Designing an antibody Fv against ABC-three component system middle component 6

The target, from Coprobacillaceae: MILSNNSNPKNSLYFIGGIILTLMKKKEEYDYLELYTELRNNHNISFQLYNYVLDWLYLISAIKFDEKEGVIKCL

The starting Fv, numbered sequentially along each chain: VH: EVQLVESGAEVVKPGASVKMSCKASGYTFTKYFMHWIKQTPGQGLEWIGAIIPLSGITSYTQKFKVKATLTSDKSSSTAYMQLSSLTSEDSAVYFCARPLLLKIQSFGYWGQGTSVTVSS VL: DIVMTQSPASLTVSLGQRATISCRASKSLLMLGKNRLHWYQQRPGQPPKLLIYLASKLVSGVPARFNGSGSGTDFTLNIHPVEEEDAATYYCQHDYEDPLTFGSGTKLEIK

The two are predicted to dock like this:
């Protein structure tokens, strides 16, 4: 999604989800806040939207989150 | 053991600035937000804002965007808050707090509080 | 901003009885099946202490007499049986969106 005056949450979800999965192809594993920081460098994403997208990716079995180590892994 | 140790009480004049610290230990400082909360008898608990120590990214309640500046130093595992242009309404106890969990901003760990008194 | 309304502002409960504290949010706090609502206890001269997160999940080490319930906009903290050390002020707080906000607090006294 290109940021415009009419933002569609559904488009933001798929767009940000795709970016996350692409980043995870390169690195396989991301620190939770490192990934958010990298997204903020190129996208104005709120922390709450980031968590929403991560939870969605988890629900569709695209990622796994290790709470103890604070890392996100691509499945 | 996670610990947050705040700097000591401050007595300051109106119009001055104060910078307080929150030294973290017992965990990896860069893995969690650090939050700051103001407490006054009349207004209870107010969330000031938060910082990501890894990157310096901040978020603030609108009321505090001009009043407060959050910074951190990764090498010393210390978060800072500066309050500017102090008035009597800034007299309060200021807490730093860390979430219990990474994704949920429920404050499981708190500093002991920094008392700021603005006296004329 | 989400307004968090607590009631009552204060209550007095006999030792061993039930204390019931209410928190209402101006907007639903439900996000992907999780209620973004947390409860704190604060004794005089101390920082707040997290009791319950995500509306109903008890923090390790918190006594089972503390119970959180509710969903969406309406949440309840129950303390049963009330003990003397429960005399404190209780706050609700949400992390649904920025800014994070707290309820105004409920002071519990034991008679």
């Amino acid at each position: 999604m290109i940021l415009s005056n009419n933002s569609n949450p559904k488009n933001s979800l798929y767009f940000i989800g795709g970016i996350i999965l692409t980043l995870m192809k390169k690195k396989e594993e991301y620190d939770y806040l490192e990934l958010y920081t990298e997204l903020r460098n190129n996208h104005n994403i709120s922390f709450q939207l980031y968590n929403y997208v991560l939870d969605w990716l988890y629900l569709i079995s695209a990622i796994k989150f290790d709470e103890k180590e604070g890392v996100i892994k691509c499945l | 053991e996670v610990q947050l140790v705040e700097s000591g009480a401050e007595v300051v004049k109106p119009g001055a600035s104060v910078k307080m610290s929150c030294k973290a230990s017992g965990y990896t400082f860069t893995k969690y937000f650090m939050h700051w909360i103001k407490q006054t008898p009349g207004q209870g608990l107010e969330w000031i804002g938060a910082i990501i120590p890894l990157s310096g990214i901040t978020s603030y309640t609108q009321k505090f965007k001009v009043k407060a500046t959050l910074t951190s130093d990764k090498s010393s595992s210390t978060a800072y808050m500066q309050l500017s242009s102090l008035t009597s309404e800034d007299s309060a106890v200021y807490f730093c707090a860390r979430p219990l969990l990474l994704k949920i901003q429920s404050f499981g760990y708190w500093g002991q509080g920094t008392s700021v008194t603005v006296s004329s | 901003d989400i307004v968090m309304t607590q009631s009552p502002a204060s209550l007095t409960v006999s030792l061993g009885q039930r204390a019931t504290i209410s928190c209402r949010a101006s907007k639903s706090l439900l996000m992907l099946g999780k209620n973004r609502l947390h409860w704190y206890q604060q004794r005089p001269g101390q920082p707040p202490k997290l009791l319950i997160y995500l509306a109903s999940k008890l923090v390790s080490g918190v006594p089972a007499r503390f119970n959180g319930s509710g969903s969406g906009t309406d949440f309840t903290l129950n303390i049963h049986p009330v003990e003397e050390e429960d005399a404190a002020t209780y706050y609700c707080q949400h992390d649904y969106e920025d800014p994070l906000t707290f309820g105004s607090g409920t002071k519990l006294e034991i008679k």

All structures and binding effects here are computed by a model, not measured.

Q: What happens with heavy-chain Y32I in CDR-H1 and light-chain L32K in CDR-L1?

A: The mutant ranks lower than the start, which remains the working design. Either heavy-chain residue only grazes target L33. The lysine keeps the leucine's contact with target Y52 and forms a salt bridge with D55, but contacts elsewhere with target F47 and Q48 vanish, perhaps outweighing that gain.

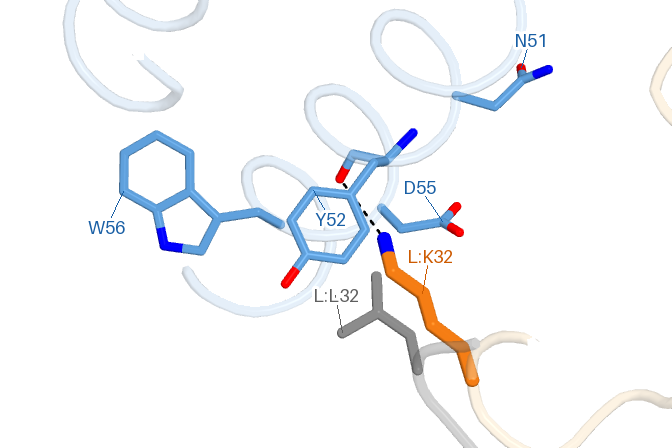
Light-chain L32K near target Y52 and D55, with the old side chain gray, the new orange and target residues blue. Each close-up shows one of several predicted models, with close polar atoms joined by dashes; the text goes by what most predictions agree on, which may be fewer bonds.

Q: What about heavy-chain L102K in CDR-H3 with light-chain L32F?

A: Predicted binding is about the same, so neither is kept. The lysine gives up target F65 but hydrogen-bonds to the E69 backbone, while the larger phenylalanine extends to target W56 and L59. Gains and losses may cancel.

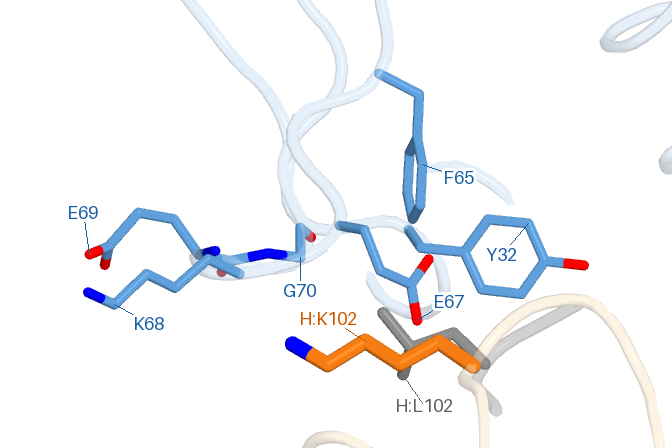
Heavy-chain L102K with target Y32, F65 and E69.

Q: How do heavy-chain I52M in CDR-H2 and K103V in CDR-H3 fare?

A: They are predicted to impair binding severely and are dropped. The isoleucine originally lies against target L33 and Y36, and the lysine against Y32 and F65 while pairing with D55. Valine cannot form that salt bridge, but the mutant's placement is too uncertain to reveal new contacts.

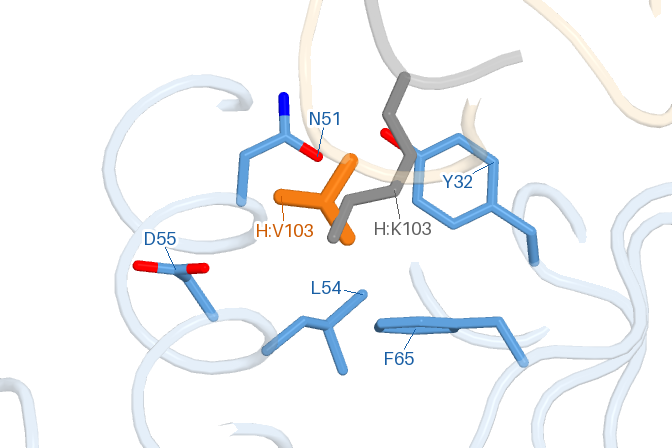
Heavy-chain K103V with target Y32, D55 and F65.

Q: Suppose CDR-H3 takes heavy-chain L102Y and K103I?

A: This mutant ranks worse and is set aside. The tyrosine trades target F65 for E69. The isoleucine still touches target Y32 and F65 but loses the D55 salt bridge, and light-chain D98 releases target Q48. Hydrophobic contact alone may be insufficient at heavy-chain 103.

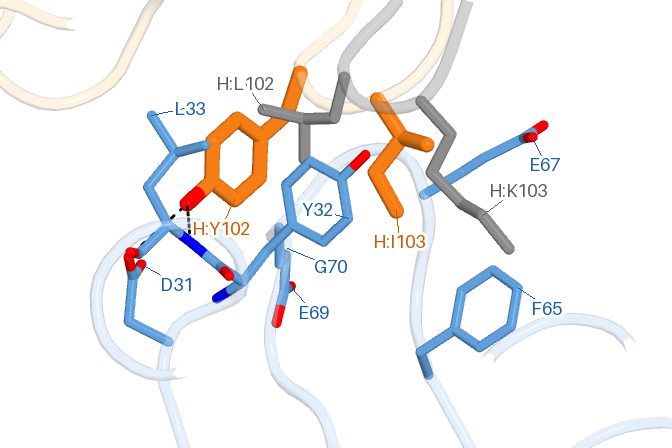
Heavy-chain L102Y and K103I with target Y32, F65 and E69.

Q: What follows from heavy-chain I52S with light-chain D98P in CDR-L3?

A: Predicted binding is much weaker, and the start stays. Serine offers less surface than isoleucine to target L33 and Y36, and proline lacks the carboxylate that can hydrogen-bond to target Q48. With no reliable arrangement modelled, the cause remains open.

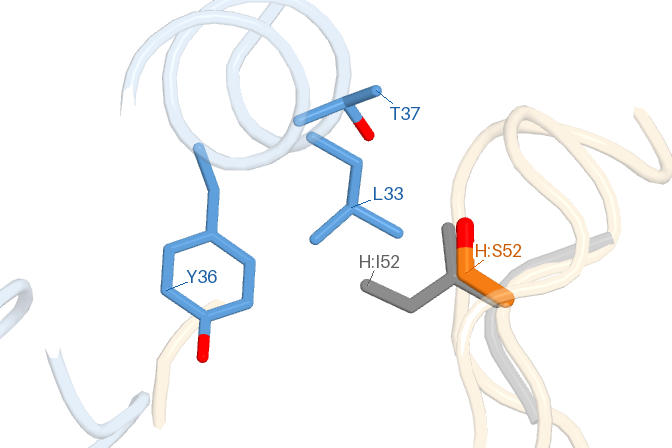
Heavy-chain I52S, overlaid on the working design's pose, with target L33, Y36 and T37.

Q: And heavy-chain K31Y in CDR-H1 with I57D in CDR-H2?

A: The pair is predicted to destabilize the complex greatly and is discarded. Tyrosine removes the charge that pairs with target D31, and aspartate puts a charge where isoleucine rests against target T37 and R40. Either could matter, as the model cannot place this mutant with confidence.

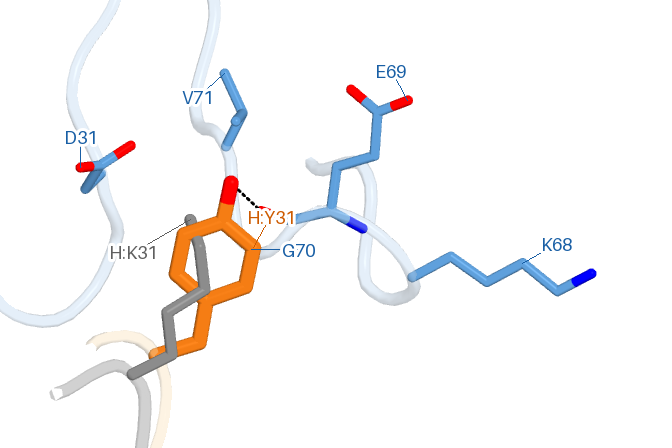
Heavy-chain K31Y with target D31 and E69.

Q: What do heavy-chain F33L in CDR-H1 and Q105E in CDR-H3 do?

A: Predicted binding is much stronger, and both enter the working design. The leucine still meets target L33 and F47, and the glutamate still meets F47. The gains lie elsewhere: heavy-chain L54 reaches target L33, heavy-chain L102 reaches target E67, and the heavy-chain K103 backbone hydrogen-bonds to target Y32. The loops may settle more snugly, though neither replacement can be credited alone.

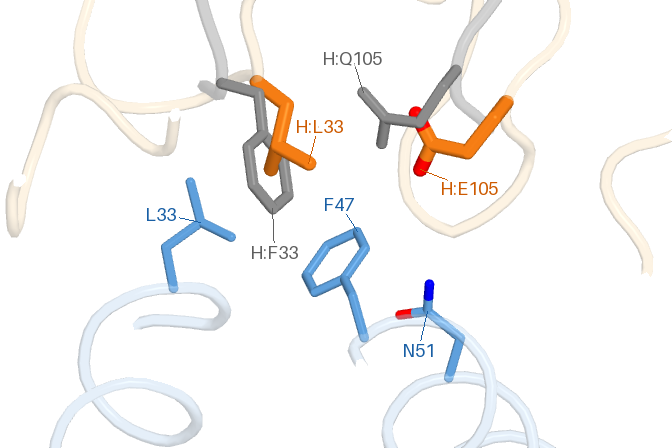
Heavy-chain F33L and Q105E with target L33, F47 and N51.

Q: From there, what about heavy-chain I52N with light-chain R36Y in CDR-L1?

A: The ranking hardly moves, and neither is adopted. Asparagine keeps target L33 and exchanges Y36 and F47 for a hydrogen bond to T37. Tyrosine keeps the arginine's contact with target Y52 and hydrogen-bonds to D55. Polar bonds may offset the lost packing.

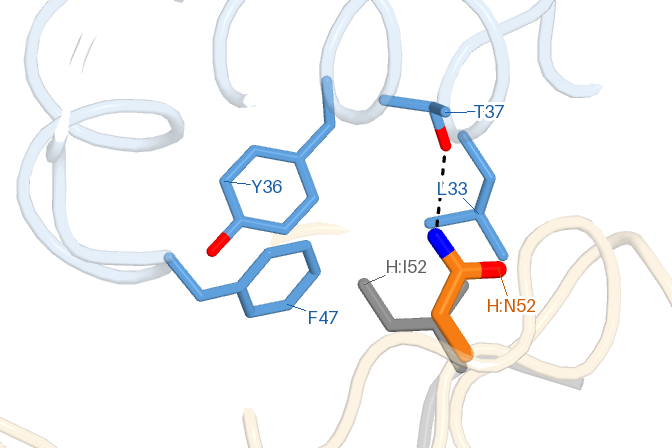
Heavy-chain I52N with target L33, Y36, T37 and F47.

Q: How about heavy-chain L54M in CDR-H2 and L101S in CDR-H3?

A: Predicted binding is essentially unchanged, as is the working design. Methionine loses the leucine's hold on target L33 and E34, while serine, like its predecessor, only brushes target E67. A new hydrogen bond from heavy-chain E105 to target Q48 may compensate.

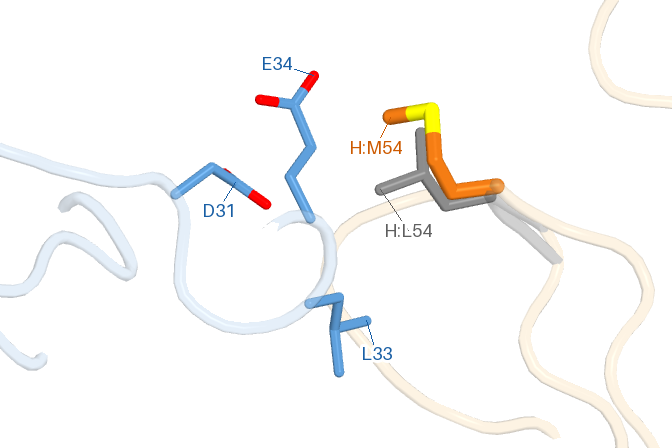
Heavy-chain L54M with target D31, L33 and E34.

Q: What if heavy-chain K103R accompanies light-chain R36Y?

A: Together they are predicted to improve binding, and both are carried forward. Arginine preserves the salt bridge to target D55 and the packing against Y32, N51, L54 and F65, and adds a hydrogen bond to the N51 backbone. The tyrosine stays against target Y52. Backbone bonds to target Y32 now come from heavy-chain K31 and L102 instead of 103, and one to target E67 is lost. Arginine's broad, hydrogen-donating tip plausibly helps, but it is not tested alone.

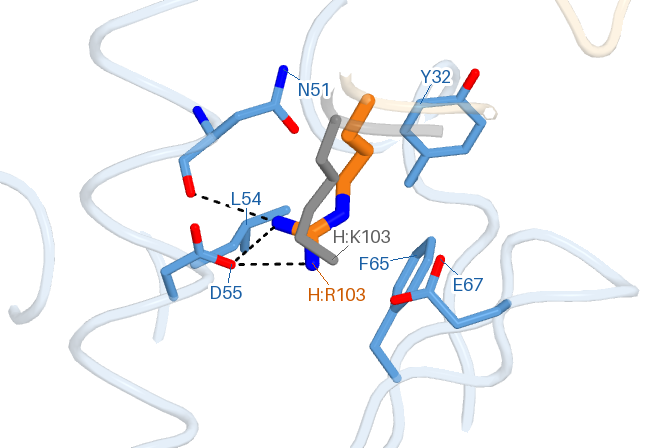
Heavy-chain K103R with target Y32, N51, D55 and F65.

Q: Where do heavy-chain L54F and R103A lead?

A: The mutant ranks far lower and is not kept. Phenylalanine slips away from target L33 and E34. Alanine retains only target N51, losing the D55 salt bridge and the surrounding hydrophobic contacts. Since methionine at heavy-chain 54 also loses contact with little consequence, the missing arginine is the likelier cause.

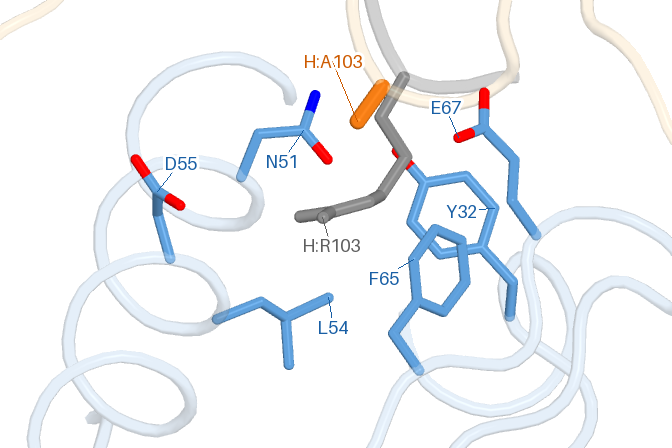
Heavy-chain R103A with target Y32, N51, D55 and F65.

Q: What comes of heavy-chain Y32F with S55W in CDR-H2?

A: Predicted binding is weaker, so the working design stands. Heavy-chain 32 stays marginal. Tryptophan adds a hydrogen bond to target T37, which serine already touches, but heavy-chain L54 loses target L33 and E34, and heavy-chain I57 shifts from target Y36 to T37. The bulky ring may displace the loop.

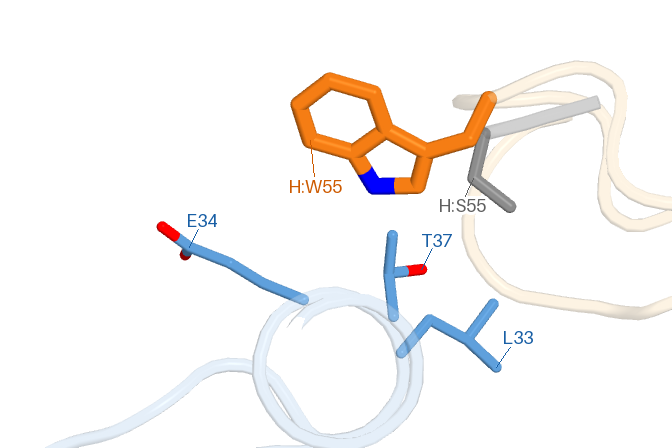
Heavy-chain S55W with target L33, E34 and T37.

Q: And heavy-chain L54T with light-chain L32I?

A: They rank about level with the working design and are left out. Threonine loses target E34 and merely skims L33. Isoleucine stays beside target D55 but swaps W56 and L59 for Y52. Both positions appear to allow some variation.

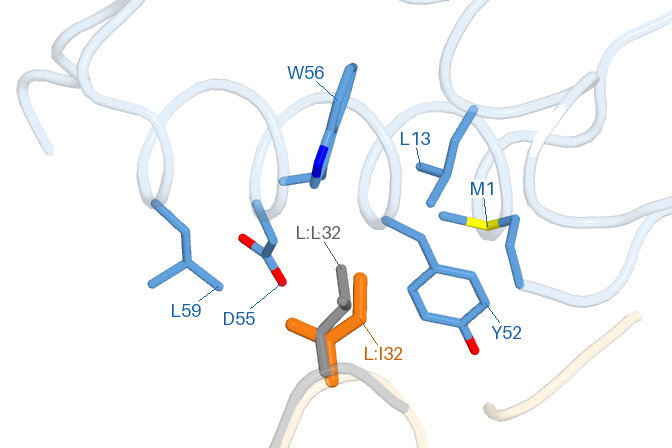
Light-chain L32I with target Y52, D55, W56 and L59.

Q: What happens with heavy-chain E105N and light-chain Y96R in CDR-L3?

A: Predicted binding scarcely changes, and neither is retained. Heavy-chain 105 has only slight contact with target F47 either way. Arginine keeps the tyrosine's backbone bond to target Y52 and adds side-chain bonding and packing there. The contacts do not explain why this brings no benefit.

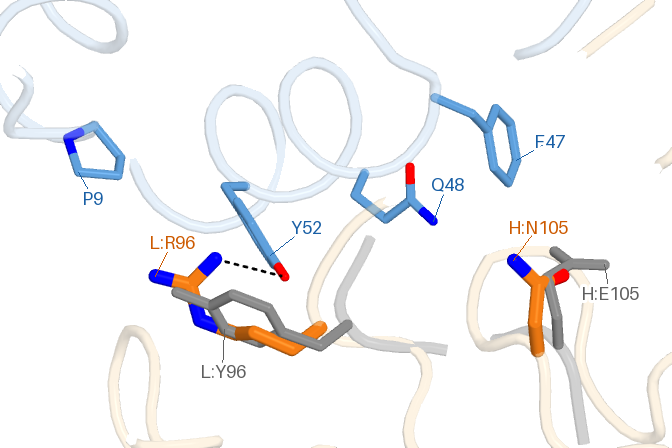
Light-chain Y96R and heavy-chain E105N with target F47, Q48 and Y52.

Q: How do heavy-chain S55R and L102N fare?

A: They are predicted to impair binding sharply and are dropped. Arginine gains a salt bridge with target E34, but heavy-chain I57 loses target Y36 and R40. Asparagine still touches target Y32 and F65, with its backbone bond moving from Y32 to E67. A displaced CDR-H2 or a polar amide against aromatic rings could be responsible.

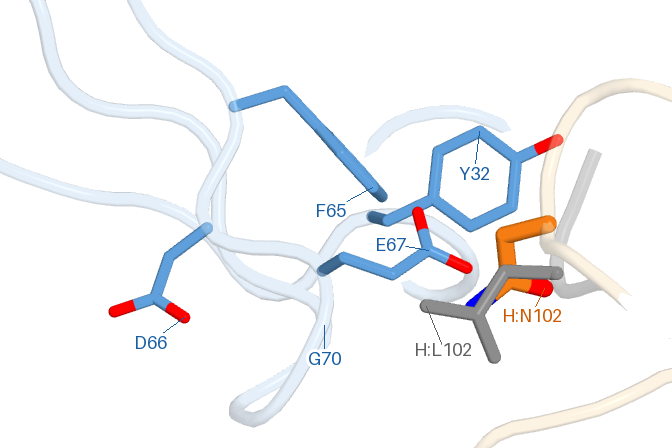
Heavy-chain L102N with target Y32, F65 and E67.

The best design carries heavy-chain F33L, K103R and Q105E with light-chain R36Y. It ranks far higher than the start, and its interface is predicted with confidence: VH: EVQLVESGAEVVKPGASVKMSCKASGYTFTKYLMHWIKQTPGQGLEWIGAIIPLSGITSYTQKFKVKATLTSDKSSSTAYMQLSSLTSEDSAVYFCARPLLLRIESFGYWGQGTSVTVSS VL: DIVMTQSPASLTVSLGQRATISCRASKSLLMLGKNYLHWYQQRPGQPPKLLIYLASKLVSGVPARFNGSGSGTDFTLNIHPVEEEDAATYYCQHDYEDPLTFGSGTKLEIK

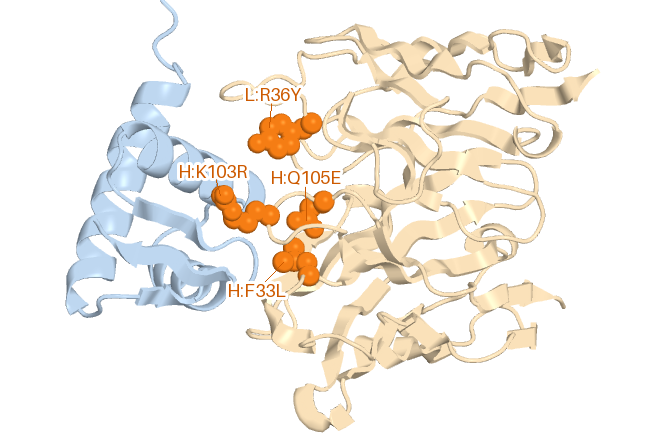
The final complex, with the target pale blue, the binder pale orange and the replaced side chains as orange spheres.

For this target, the predictions favor a long, positive side chain at heavy-chain 103, lying along target Y32 and F65 and pairing with D55. In the best design, heavy-chain L102 shares that aromatic patch, heavy-chain K31 pairs with target D31, and heavy-chain L33, I52 and I57 cover the helical surface around target L33, Y36 and F47. Light-chain M31 and Y36 rest against target Y52, light-chain K34 adds positive charge at target D55, and light-chain D98 hydrogen-bonds to target Q48.

The predictions allow some freedom at heavy-chain 54 and among hydrophobic residues at light-chain 32. They disfavor removing the charge at heavy-chain 103 or putting a bulky residue at heavy-chain 55, and a new salt bridge seems poor compensation for contacts lost elsewhere. Because every mutant combines two replacements, these preferences remain inferences.